The starting design is a 90-residue minibinder with four helices, set against dephospho-CoA kinase from Bacteroidota, the enzyme that completes coenzyme A synthesis.

Target: MLKVGITGGIGSGKTLAASLFKTLGIPVYDADAAAKRLMSTSKSLQQQLIAAFGEEAFKNGQLDRAFLAARVFGDDEQLKKINSIVHPAAIQDSQDWFKQQHAPYAIKEASILFETGSDQYLDYIIGVTAPEQLRIQRTIERSHLTEQQVRERMDKQMDETEKMRRCHFVINNNGHLSLIEQVVKIHEALLYKSARQ

Starting design: MEDFKEYLAMILFNFINYGPGDKPDDDEEIPYSKEAIKELKKDIKEVLKKFDASDEDKEIIEFLIEEISKGKISKKKLIEMIYILMILLN

In silico complex, binder last:
């Protein structure tokens, strides 16, 4: 069984693309939803959160989301601390999930894939790009800059381009190309690759 | 599909794109323009109204807005905050 990642910047349409793979019968693990689930269901993770942030992190047995936001968004050290607790737990949960799947391939959906080192445990990676034209138009509307000045500033963001180059497949969610057709083509390619194992 | 989280994430991602920096893990605090911060606040308020966000989700987002409103923030910190935000929102 191939272990496949799907990633893209938050707001790129990564989740919609992942849902289309689900419609094709492919198991999909939502890393962000799993992290939220673990924070409310894992006794080990809850103990680490209480040790880091106090018993006030939980109210009536449930995560106090506003309490955590107040602590971590105003304090760099607390933000780093919550990330150091959540990332390792999320990685372990996804590895356990893959072991349970019985499909030609399975997908891990994660907004932050390369930054966590999760890519080293995956066979193939699908990147989803945000519509470039929408980003440009919105920036022009907000900034009083010319289109040329906006494009020059966006060219300084080689990070997203470099991440897409690390992907084995790229979906362009640009409003001109069918998302469904791109997903079906990638699905067929992954079925073929899975059959060659 | 939840359009609220995707629309919010796109707004925050565009705000990151205004910052100088050519490193993915740059810890350097960068002074975002007052105009960019003002527009970010406006866009977030419109999203909160359009999607009828819960009172708790509004409170969580307000803590993030308060930190961004200080005018200096690194790209790395923004990405880390957005990651936690998407986990904490319903």
């Amino acid at each position: 069984m191939l272990k496949v990642g799907i990633t893209g910047g938050i707001g790129s349409g990564k989740t919609l693309a992942a849902s289309l793979f689900k419609t094709l019968g492919i198991p999909v693990y939502d890393a962000d939803a799993a992290a939220k689930r673990l924070m409310s269901t894992s006794k080990s993770l809850q103990q680490q959160l209480i040790a880091a942030f106090g018993e006030e992190a939980f109210k009536n047995g449930q995560l106090d989301r506003a309490f955590l936001a107040a602590r971590v968004f105003g304090d760099d050290e607390q933000l780093k601390k919550i990330n150091s607790i959540v990332h390792p737990a999320a990685i372990q949960d996804s590895q356990d999930w893959f072991k349970q799947q019985h499909a030609p391939y399975a997908i891990k959906e994660a907004s932050i894939l390369f930054e966590t080192g999760s890519d080293q445990y995956l066979d193939y990676i699908i990147g989803v790009t945000a519509p470039e034209q929408l980003r440009i138009q919105r920036t022009i509307e907000r900034s009083h800059l010319t289109e040329q000045q906006v494009r020059e500033r966006m060219d300084k963001q080689m990070d997203e381009t470099e991440k897409m180059r690390r992907c084995h497949f790229v979906i362009n969610n640009n409003g001109h190309l069918s998302l469904i057709e791109q997903v079906v083509k990638i699905h067929e390619a992954l079925l073929y690759k899975s059959a060659r194992q | 599909m939840e359009d609220f989280k995707e629309y919010l994430a796109m707004i925050l991602f565009n705000f990151i794109n205004y910052g100088p920096g050519d490193k993915p893990d740059d810890d350097e605090e960068i002074p975002y323009s007052k105009e960019a911060i003002k527009e970010l606040k406006k866009d977030i308020k419109e999203v909160l109204k359009k999607f009828d966000a819960s009172d708790e989700d509004k409170e969580i987002i307000e803590f993030l807005i308060e930190e961004i409103s200080k005018g200096k923030i690194s790209k790395k910190k923004l990405i880390e905050m957005i990651y936690i935000l998407m986990i904490l929102l319903n």

The binder's third and fourth helices make most of the contact. Its Ile60, Phe63, Leu64, Met81, Ile84 and Leu85 cover a hydrophobic patch around the target's Ala69 and Phe73, while its Glu56 and Asp57 form salt bridges with the target's Arg65. All structures and changes in binding here are computed, not measured. Substitutions are always in the binder, and the partners they touch belong to the target.

What does D43E/L64Q do, given that Asp43 has no steady partner and Leu64 rests on the target's Phe73? The design ranks far lower. Glu43 finds no partner either, and Gln64 still meets Phe73, but a polar amide probably suits that ring less well than leucine.

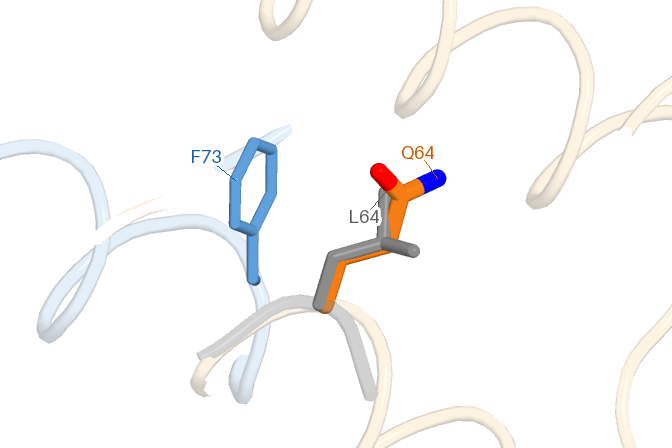
L64Q beside the target's Phe73, with the old binder overlaid on the new pose; old side chains are gray, new ones orange and target residues blue. Dashes in these pictures mark polar contacts in a single prediction; some don't hold up in repeat predictions, and the text doesn't count them.

How about A9W/N17S/D43W, where Ala9 grazes the target's Gly11, Asn17 grazes Arg135 and Asp43 is free? Predicted binding is essentially unchanged, and the starting design stays. In a shifted pose, Trp9 reaches Ile10 and Ile112, Trp43 reaches Leu145 and Gln149, and Ser17 has no lasting contact. More contact need not mean a better prediction.

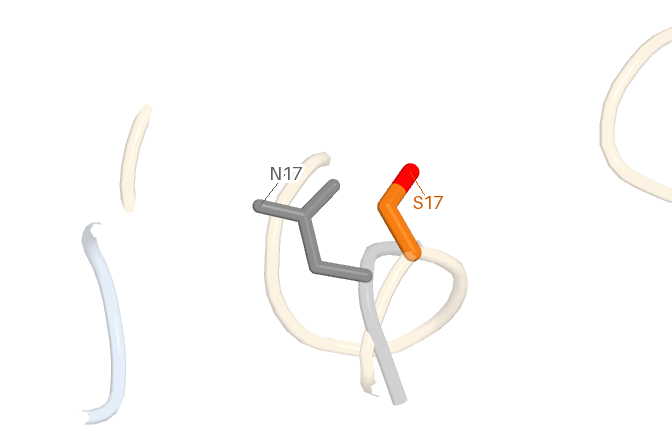
N17S, with the old binder overlaid and no target residue near enough to draw.

Now take E39I/E56K/F63L: Glu39 has no partner, Glu56 pairs with the target's Arg65, and Phe63 covers Ala69, Ala70 and Phe73. What follows? This version is predicted to bind worse. The pose moves, Ile39 remains unengaged, Lys56 gives up the salt bridge and Leu63 loses Phe73. Either loss could be responsible.

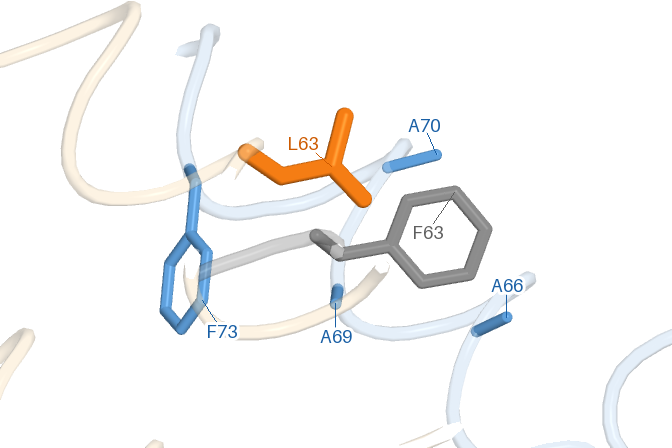
F63L with the target's Ala66, Ala69, Ala70 and Phe73.

In the first helix, Glu6 brushes the target's Gly11, Thr15 and Leu16, and Asn14 brushes Arg138 and Arg142. What comes of E6Y/N14D? It is predicted to diminish binding sharply. Yet Tyr6 settles against Gly11 and Asp14 forms a salt bridge with Arg138, so the contacts leave the drop unexplained.

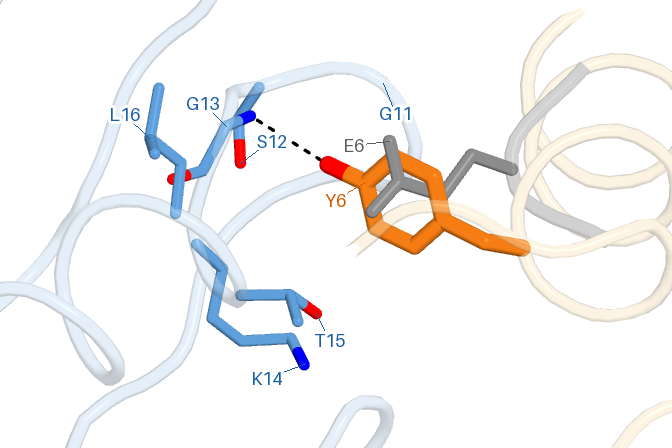
E6Y beside the target's stretch from Gly11 to Leu16.

And E39H/E80Q/L85F, with Glu39 free, Glu80 on the target's Leu79 and Leu85 on Phe73? A much weaker binder is expected. His39 touches nothing steadily, Gln80 adds Asn83 and Phe85 keeps Phe73, but the pose shifts and the binder's Leu88 stops packing against Arg65. The larger ring at 85 may crowd the patch.

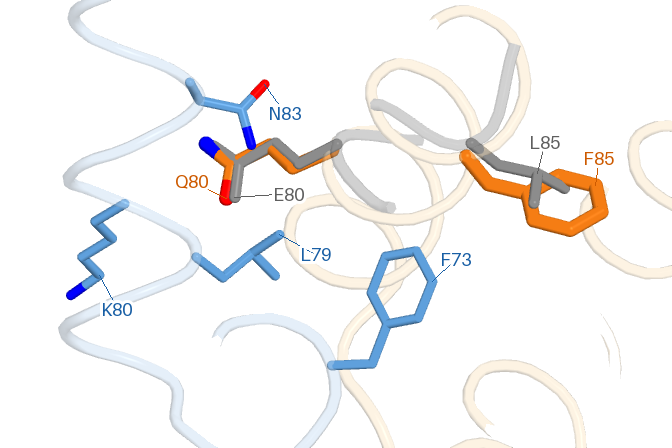
E80Q/L85F with the target's Phe73, Leu79 and Asn83, old binder overlaid.

Leu64 and Glu67 both lean on the target's Phe73, and Glu67 lies near the like-charged Asp76. How does L64I/E67M fare? It ranks lower. Both new residues meet Phe73 and Met67 adds Gly74, but the pose moves. The charge repulsion is gone, so perhaps the cost lies in isoleucine's different shape.

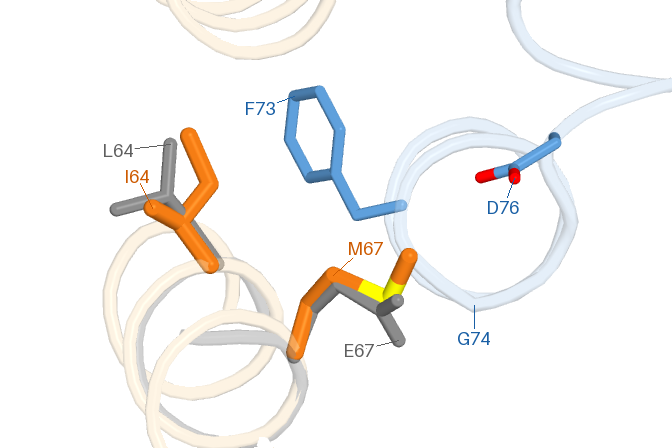
L64I/E67M with the target's Phe73, Gly74 and Asp76, old binder overlaid.

What about K23P/L88Y, where Lys23 skims the target's Asp159 and Leu88 lies on Arg65 and Ala69, with a backbone hydrogen bond to the arginine? By the model, this design is far less likely to bind. No reliable pose emerges. Tyrosine may be too bulky here, or proline may distort the loop.

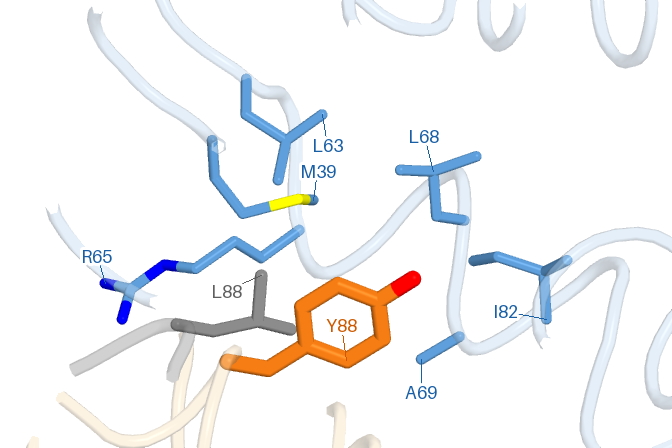
L88Y among the target's Met39, Arg65, Leu68, Ala69 and Ile82.

Consider N14H/E67R/Y83W. Asn14 is only lightly engaged, Glu67 sits by the target's Phe73 and Asp76, and Tyr83 lies on His87 and Ile112. Which way does this step go? It ranks higher and becomes the best design so far. In a shifted pose, His14 meets Arg153, Trp83 lies on Val86 and His87, and Arg67 keeps Phe73 while forming a salt bridge with Asp76. Turning repulsion into attraction plausibly helps, though no substitution is tested alone.

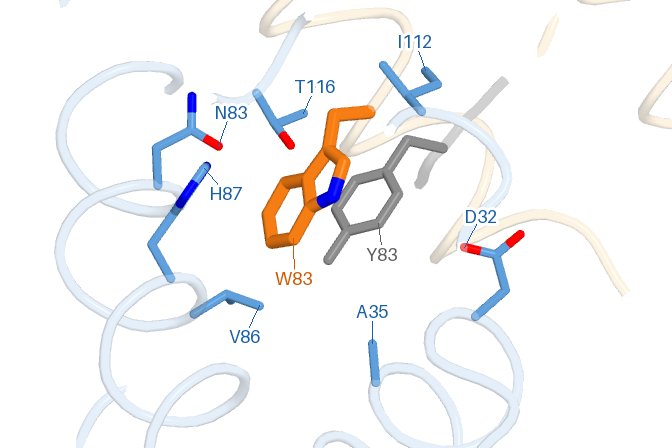
Y83W with the target's Asp32, Ala35, Val86, His87 and Ile112.

From this new base, what does L64S/L85P do to two leucines that both touch the target's Phe73? The design is predicted to bind far worse, and no dependable pose is found. Serine removes hydrophobic surface, and proline probably disrupts the fourth helix.

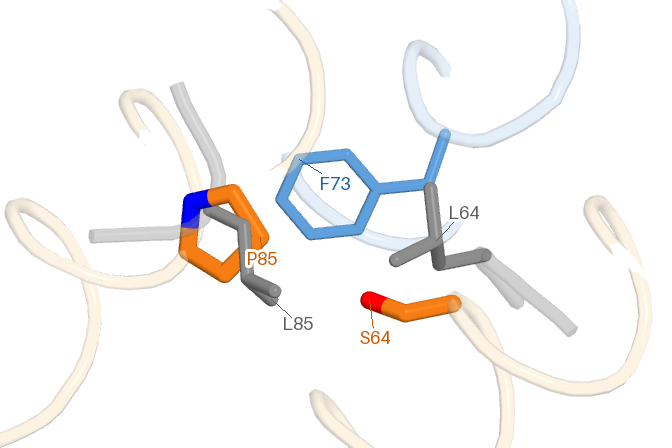
L64S/L85P beside the target's Phe73.

Asn17 now skims the target's Lys156, Gln157 and Met158, while Ile87 rests on Ala35 and Met39. What does N17Y/I87L bring? It is predicted to boost binding, and both substitutions join the best design so far. Tyr17 lies against Gln157 and Asp159, with a backbone hydrogen bond to Gln157, and Leu87 adds Lys36. Elsewhere, the binder's Asp43 pairs with Arg142 and its Lys75 with Asp159. A closer fit at either substituted site could explain the gain.

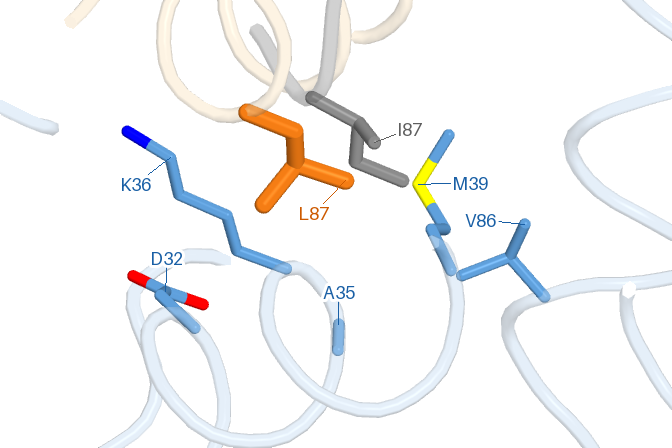
I87L with the target's Ala35, Lys36, Met39 and Val86.

What happens with F63A/K77S/N90D, when Phe63 covers the hydrophobic patch, Lys77 pairs with the target's Asp76 and Asn90 touches Arg65? The result is expected to be a weaker binder. Ala63 hardly reaches the patch and Ser77 loses the salt bridge. Asp90 gains one with Arg65, apparently too little to compensate.

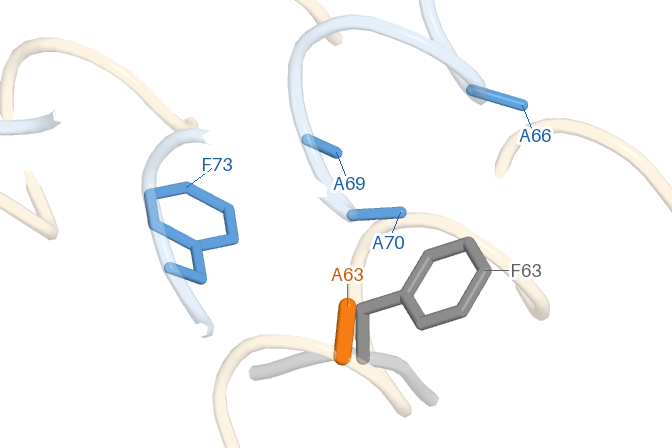
F63A with the target's Ala66, Ala69, Ala70 and Phe73.

And K23E/F63A, which changes that same ring along with Lys23, now without a steady partner? This step ranks much lower. Ala63 holds only the target's Ala69, Glu23 grazes Gln157 and Met158, and the binder's Met10, Tyr18 and Glu39 each lose a contact. The missing ring probably hurts, and the loop's reversed charge may add to the cost.

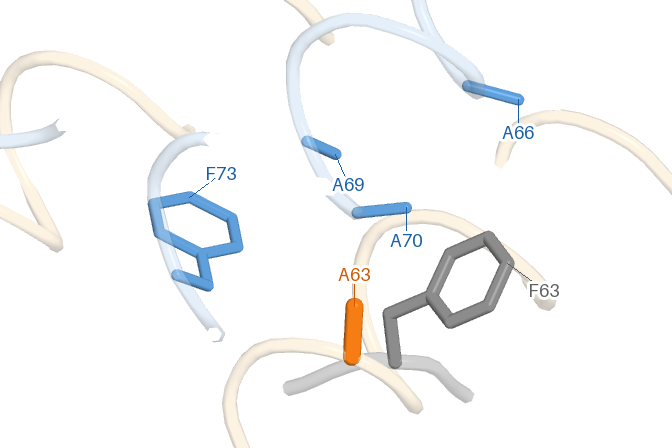
F63A and the target's Ala66, Ala69, Ala70 and Phe73.

Lys5 lies near the target's like-charged Lys36, Asp43 now pairs with Arg138 and Arg142, and Leu85 touches Phe73. Where does K5I/D43E/L85F land? It is far less likely to bind, by the model. Ile5 removes the repulsion, Glu43 keeps both bridges and Phe85 keeps Phe73, so these contacts offer little explanation. D43E and L85F have each appeared in an earlier steep fall, leaving both under suspicion.

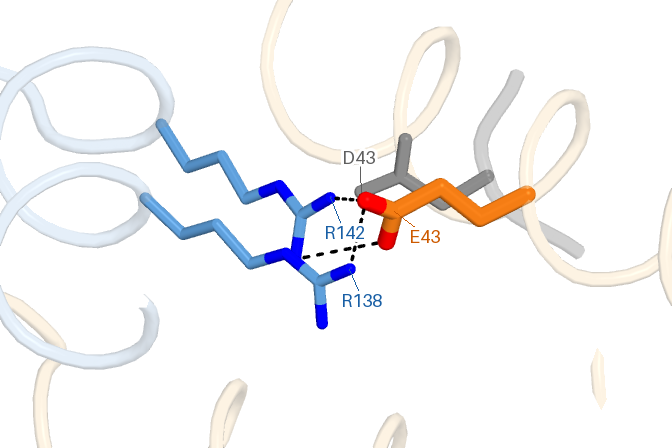
D43E with the target's Arg138 and Arg142.

Does Y7E/D22V/K23E matter, when Tyr7, Asp22 and Lys23 have no steady target contact? It is predicted to diminish binding greatly. Glu7 and Val22 remain unengaged, while Glu23 sits near the target's Asp159. Repulsion there may contribute, as may changes to the binder's own fold.

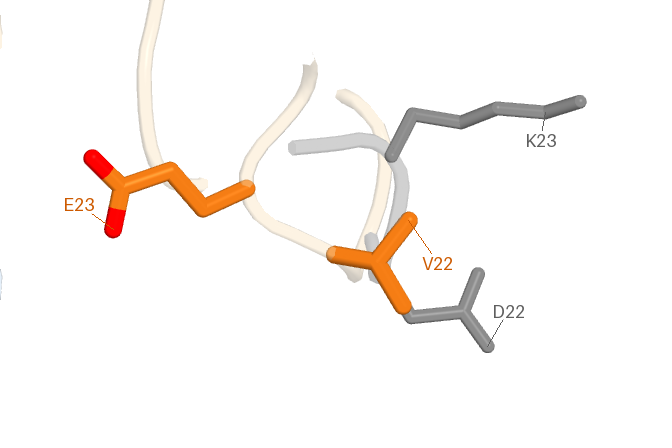
D22V/K23E, with the old binder overlaid and no target residue near enough to draw.

What of F13Y/F63V/L64F, with Phe13 on the target's Gly9 and Ile10, and Phe63 and Leu64 on the Phe73 patch? The design is predicted to bind worse. Tyr13 loses its contacts, and although Val63 and Phe64 both touch Phe73, Val63 misses Ala69 and Ala70. A ring at 64 seemingly cannot replace the one at 63, though the loss at 13 may also count.

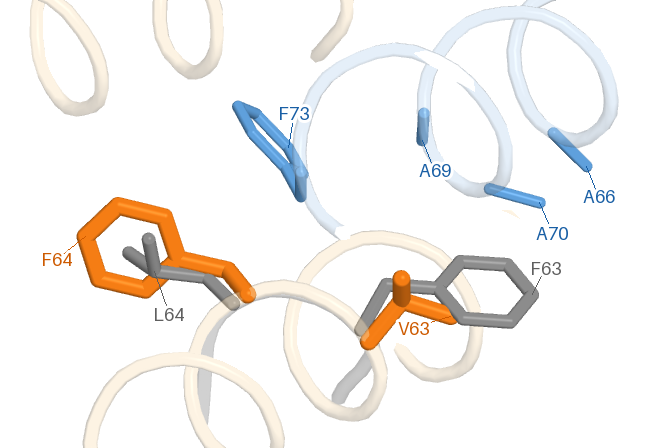
F63V/L64F with the target's Ala66, Ala69, Ala70 and Phe73.

Glu2 is free, Glu39 now pairs with the target's Arg142, and Asp57 with Arg65. How does E2M/E39D/D57N compare? It ranks lower. Met2 finds no partner, the shorter Asp39 loses Arg142, and Asn57 offers Arg65 only a hydrogen bond. Giving up two salt bridges is the likely cost.

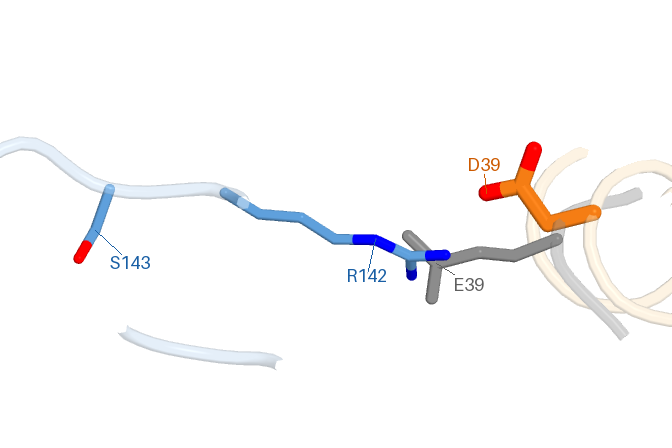
E39D beside the target's Arg142 and Ser143.

The best design overall carries N14H/N17Y/E67R/Y83W/I87L and ranks far higher than the start, with a confidently predicted interface.

Final design: MEDFKEYLAMILFHFIYYGPGDKPDDDEEIPYSKEAIKELKKDIKEVLKKFDASDEDKEIIEFLIERISKGKISKKKLIEMIWILMLLLN

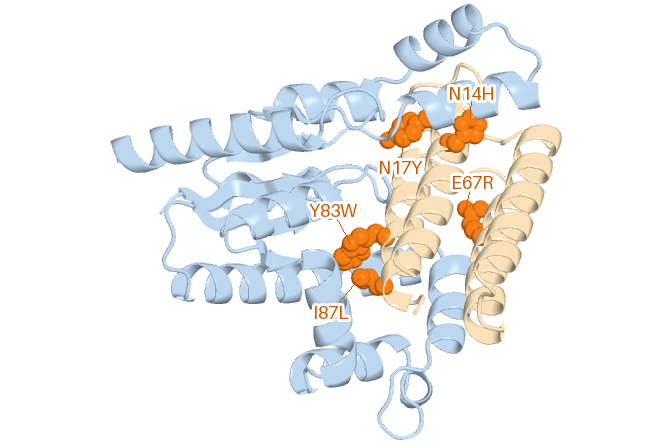
The final complex, with the target pale blue, the binder pale orange and side chains that differ from the start as orange spheres.

Although every step changes several residues at once, the predictions favor a consistent picture. The target's Phe73 patch wants close hydrophobic cover from the binder's Phe63, Leu64 and Leu85, supported by Ile60, Met81, Ile84 and Leu88. The binder's Trp83 spans the target's Ile10, Val86, His87 and Ile112 and hydrogen-bonds to Asp32, while its Leu87 covers Ala35, Lys36 and Met39. On the first helix, rings suit positions 13, 14 and 17, facing the target's Ile10, Thr139 and Gln157 respectively.

Around this core, the predictions favor complementary charges: binder acids at 56 and 57 for Arg65, Glu39 and Asp43 for Arg142 and Arg138, and bases at 67 and 77 for Asp76 and at 75 for Asp159. They argue against shrinking the binder's Phe63, replacing Leu64 or Leu85, enlarging Leu88, or putting glutamate or proline at 23.